The target is the plasmid mobilization relaxosome protein MobC, from the Terrabacteria group.

Target sequence: MSEKRDKKETLKLQRKFNHTFKLNELENDKLKHLQSVTGMSVSKIVRDTLFNEQSILSSGRIENVEELNEYRQTQIDLMKMIEQERIELNRIGNNINQIAKQLNARNDDSFEKELEESLKLLKSITFTNREVVEQLWQRHKSIELLI

Starting minibinder sequence: MSRRERRIRRKLERVRRRARRNPGNPTLQIFVKAAEILLNIFEELEERGASEEALEMVEEVAMEI

All structures and binding outcomes here are computed predictions, not measurements.

On binder helix 2, I30 rests against target I82 and E85, F31 against target T126, F127 and R130, and L38 against target L122. How do I30A, F31Y and L38Y fare together?

Prediction: The calculation disfavors them, so the starting design remains the current lead. No reliable binding pose emerges. Alanine may remove useful packing or the tyrosines may crowd the interface, but their effects cannot be separated.

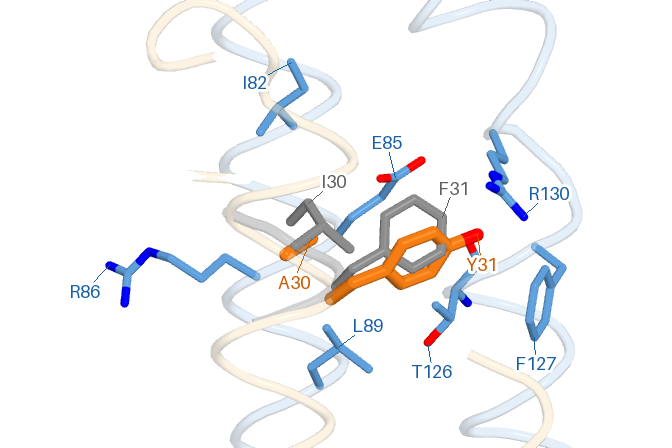
F31Y and I30A overlaid on the starting pose near target I82, E85, F127 and R130, with old side chains gray, new ones orange and target residues blue. Only one of the repeated predictions is pictured each time, with dashes for its possible hydrogen bonds; only those that persist from model to model count as bonds in the text.

V58, on binder helix 3, touches target L119. What does V58I do?

Prediction: This design is disfavored, and its placement on the target is uncertain. The extra carbon may not fit where valine sits.

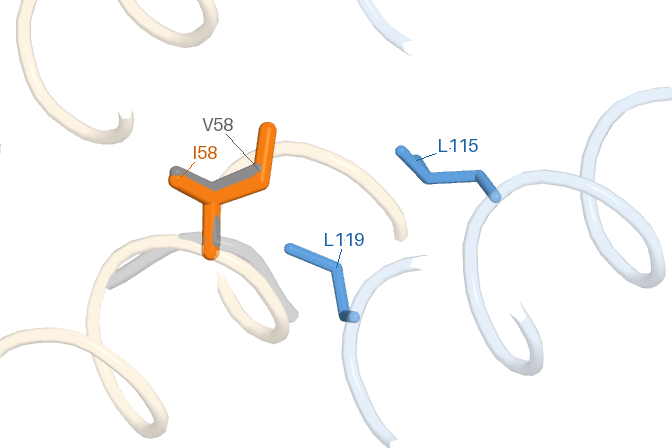
V58I overlaid on the starting pose, with target L115 and L119.

In the binder's loops, N22 has no consistent partner and S51 hydrogen-bonds to target E112, while A54 on helix 3 grazes target F111 and L115. What follows from N22D, S51P and A54M?

Prediction: Strongly favored by the calculation, this design becomes the current lead. D22 forms a salt bridge with target K141 and both packs against and hydrogen-bonds to target W137, despite the like charge of nearby E134. P51 meets target N107, and M54 reaches target F111, E112 and L115. Methionine plausibly fills hydrophobic space that alanine leaves open, though no single mutation can be credited.

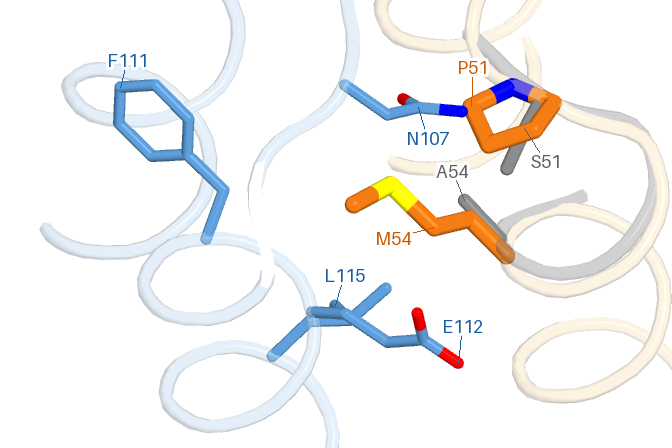
A54M and S51P with target N107, F111, E112 and L115.

Binder loop residue P23 brushes target W137. How does P23F compare with the current lead?

Prediction: The calculation disfavors it. Phenylalanine also only brushes W137, and although helix 3 gains contacts, binder D22, P26 and I30 lose some packing. Proline may help hold the loop in shape.

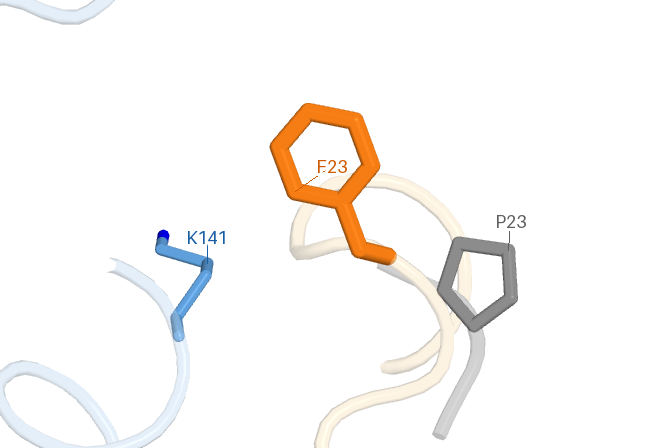
P23F with target K141.

M57, on binder helix 3, lies against target E112 and E116. What is the effect of M57A?

Prediction: The calculation has no clear preference, and the current lead keeps M57. Alanine hardly reaches target L119, while binder V58 now packs there. The long side chain appears dispensable.

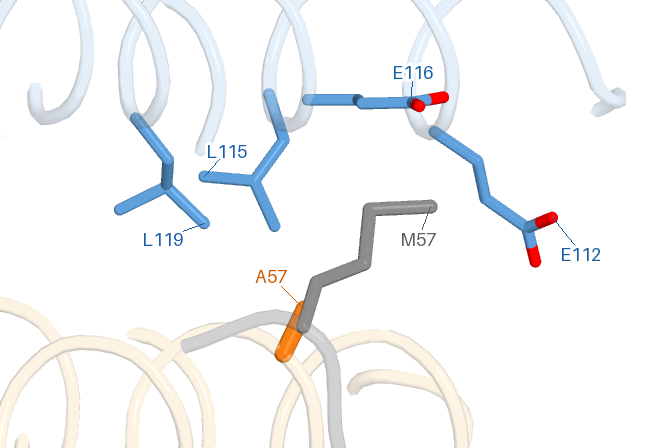
M57A with target E112, L115, E116 and L119.

K33, on binder helix 2, touches target L89 and hydrogen-bonds to target N90. How does K33L fare?

Prediction: It is favored and joins the current lead. Leucine gives up the hydrogen bond but nestles against target R86 and L89. A nonpolar side chain probably suits this surface, formed by a leucine and the hydrocarbon stem of an arginine.

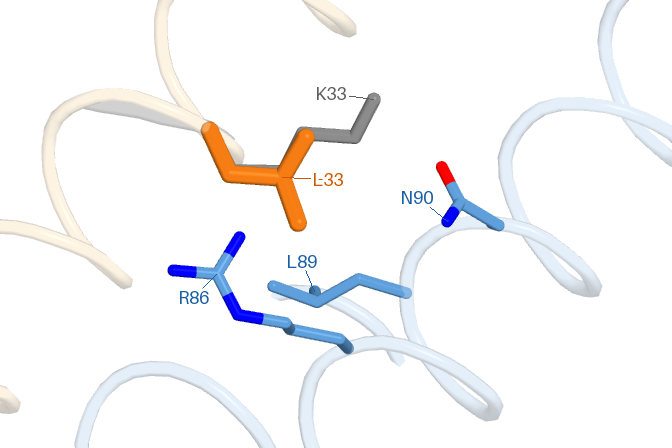
K33L with target R86, L89 and N90.

One turn along, binder I37 also contacts target L89. What happens with I37F?

Prediction: The calculation strongly disfavors this design. It finds no dependable pose, perhaps because the rigid ring is too large for the space between the helices.

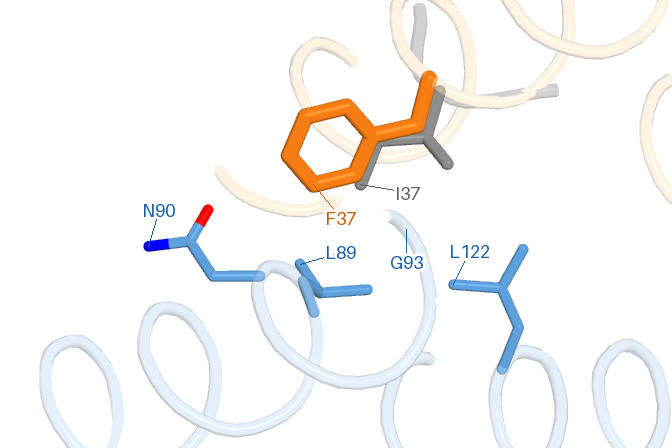
I37F with target L89, N90, G93 and L122.

E64, on binder helix 3, lies against target K123 and F127 and forms a salt bridge with that lysine. What does E64G do?

Prediction: It is neither favored nor disfavored, and E64 stays. Glycine retains only a faint contact with target F127. The salt bridge seems to contribute little, as is common for charge pairs exposed to water.

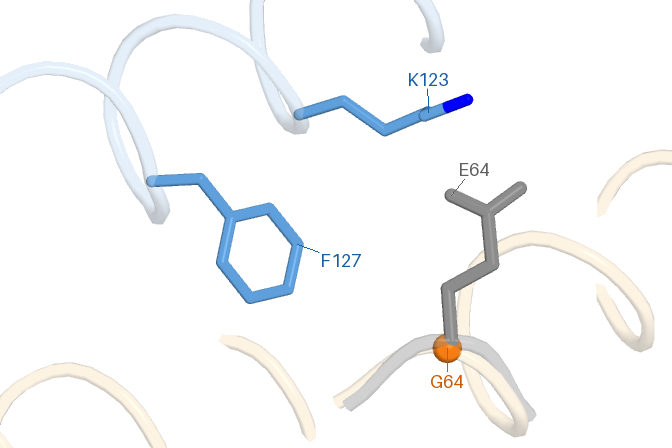
E64G with target K123 and F127.

Binder F31, on helix 2, sits against target T126, F127 and R130. How does F31R compare?

Prediction: Arginine is disfavored by the calculation. Of those contacts it keeps only R130, bringing like charges together. Lost aromatic packing is a likely cause, possibly compounded by repulsion.

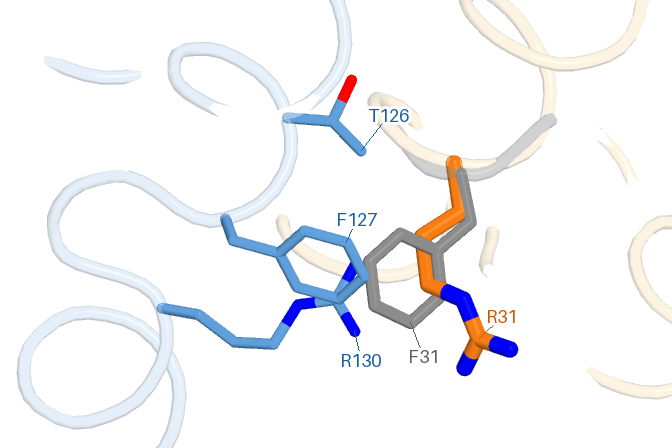
F31R with target T126, F127 and R130.

While binder F31 covers that same patch, M57 on helix 3 meets target E112, L115 and E116, and V61 meets target L119 and K123. What comes of combining F31E, M57I and V61A?

Prediction: The combination is heavily disfavored. No convincing complex is modelled. Removing nonpolar surface from two helices may be responsible, but this design cannot apportion the blame.

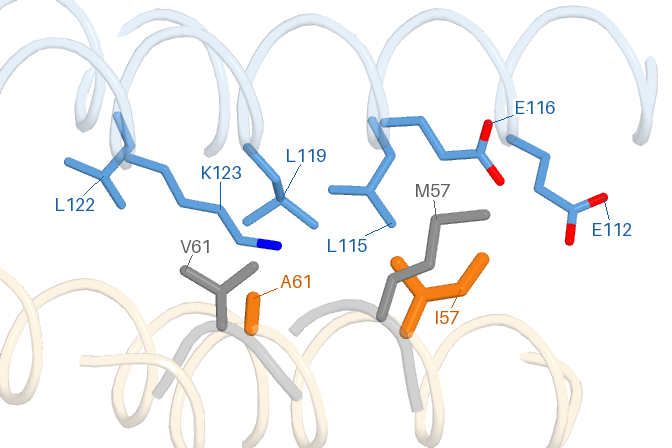
M57I and V61A with target E112, L115, E116, L119 and K123.

In the current lead, binder loop residue P51 makes no lasting target contact. What is the effect of P51S, which restores the starting residue?

Prediction: The calculation favors serine, and it is carried forward. S51 has no consistent partner either, so local contacts do not explain the result. Elsewhere, binder R18 gains a salt bridge with target E134, and binder P26 and T27 meet target M79 and I82 respectively, while D22 lets go of target W137 and K141. A more flexible loop may allow the binder to settle differently.

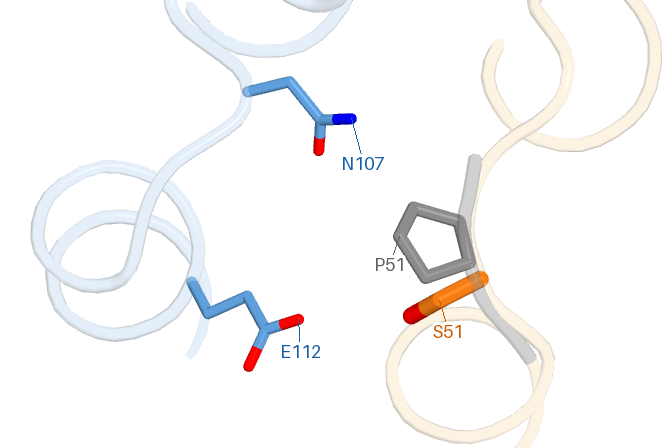
P51S with target N107 and E112.

Binder F31 now rests on target T126, N129 and R130. How does F31E fare alone?

Prediction: It is strongly disfavored. Glutamate forms a salt bridge with target R130 but loses the ring's packing. The new contacts of binder R18, P26 and T27 also vanish, although D22 re-engages. Since both charges do worse than phenylalanine, nonpolar packing probably matters more here than charge pairing.

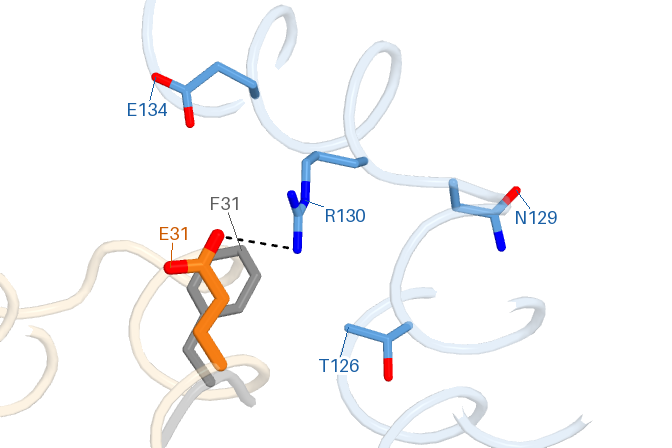
F31E with target T126, N129, R130 and E134.

I37, on binder helix 2, still leans on target L89. What does I37T do?

Prediction: The calculation disfavors threonine. It loses the L89 contact and only skims target G93 and L122. Taken with I37F, this suggests a site suited to a medium-sized hydrophobic side chain.

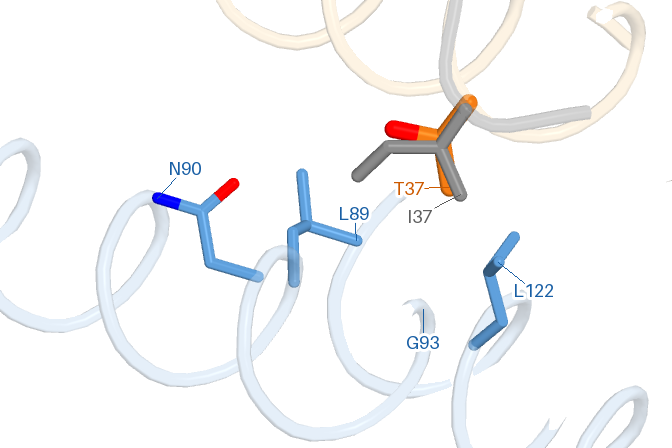
I37T with target L89, N90, G93 and L122.

On binder helix 2, T27 touches target I82, V133, E134 and W137 and makes a backbone hydrogen bond to N129, while I30 touches target I82, E85, R86 and N129. On helix 3, M57 contacts target E116. How do T27Y, I30Y and M57T fare?

Prediction: This design is disfavored by a wide margin. Its pose cannot be assigned with confidence. Given that position 57 tolerates alanine, crowding by the tyrosines is the likelier explanation, though neither is tested alone.

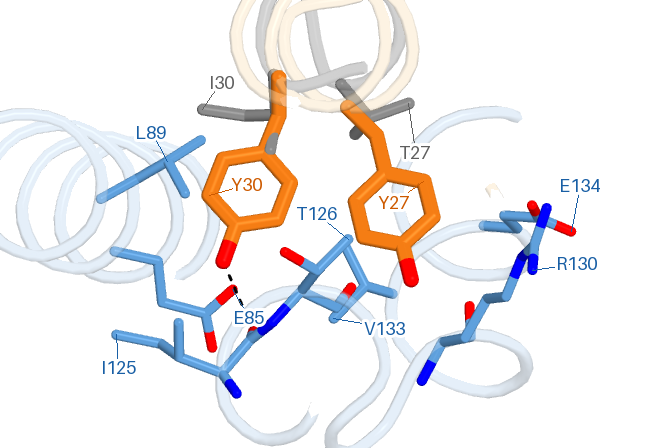
T27Y and I30Y with target E85, L89, T126, R130, V133 and E134.

On binder helix 2, P26 meets target M79, I82 and W137, and L33 meets target R86 and L89. On helix 3, M54 sits among target L103, F111, E112 and L115. What follows from P26V, L33W and M54W?

Prediction: The calculation sharply disfavors the set, and no trustworthy pose results. The tryptophans may overfill occupied sites, or losing proline may alter the start of helix 2.

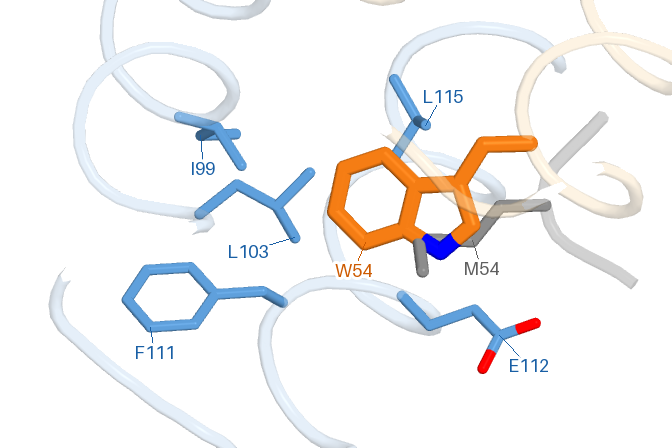
M54W with target I99, L103, F111, E112 and L115.

I65, at the binder's C-terminus, packs against target T126 and makes a backbone hydrogen bond to target R130. How does I65T compare?

Prediction: It is strongly disfavored. Threonine still touches T126, but the hydrogen bond is gone, as are the contacts of binder R18, P26 and T27 with target E134, M79 and I82. The larger, nonpolar isoleucine may help seat this end of the binder.

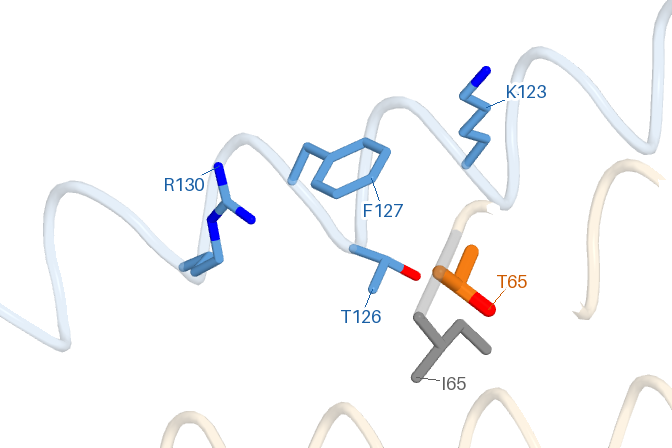
I65T with target K123, T126, F127 and R130.

I41, on binder helix 2, contacts target I96. What is the effect of I41T?

Prediction: The calculation rates the two about equally, and the current lead keeps I41. Threonine still meets target I96, while binder I37 adds contacts with target G93 and L122, and M57 with target L115. Its branched shape may preserve enough packing.

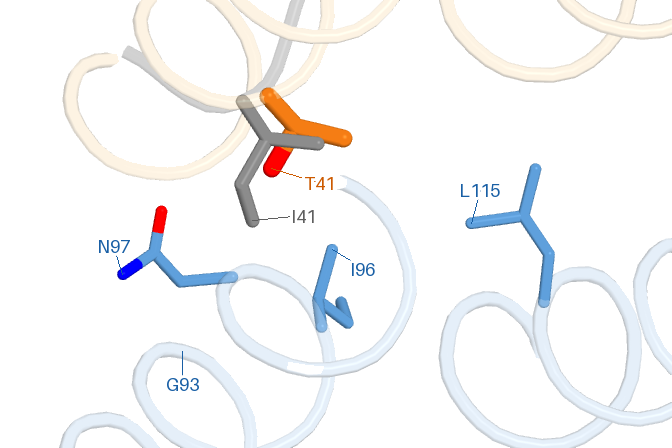
I41T with target G93, I96, N97 and L115.

The best design overall carries N22D, K33L and A54M, with serine back at position 51. The calculation strongly favors it over the start and models its interface confidently.

Final sequence: MSRRERRIRRKLERVRRRARRDPGNPTLQIFVLAAEILLNIFEELEERGASEEMLEMVEEVAMEI

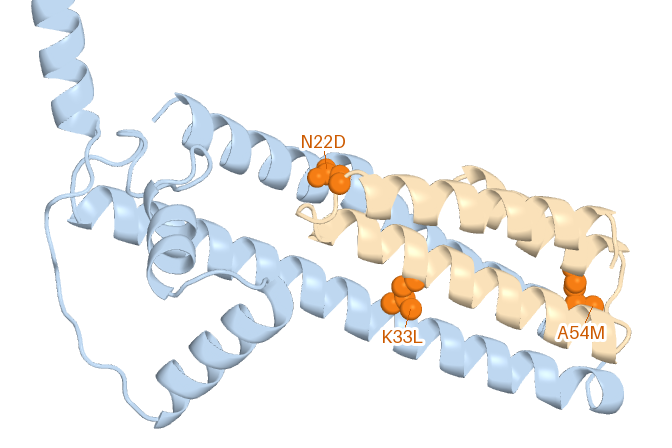
The final complex, with the target pale blue, the binder pale orange and side chains that differ from the start as orange spheres.

The predictions favor a binder that lays closely fitting nonpolar side chains along MobC's helices. On binder helix 2, that means phenylalanine at 31 against target T126 and R130, leucine at 33 against target R86 and L89, and isoleucine at 37 against L89. Isoleucine is also preferred at binder position 65, beside target T126. Binder M54 near target F111 and L115, and the compact P26, T27 and I30 around target I82, appear to carry the interface too, though that evidence comes from combined mutations.

Away from the main contacts, the calculation prefers binder P23, S51 and V58 to the alternatives tried, while positions 41, 57 and 64 each tolerate a smaller residue. The predictions argue against charge at 31, threonine at 37 or 65, and added aromatic bulk at sites already filled. On this surface, they give little reason to trade good packing for a salt bridge.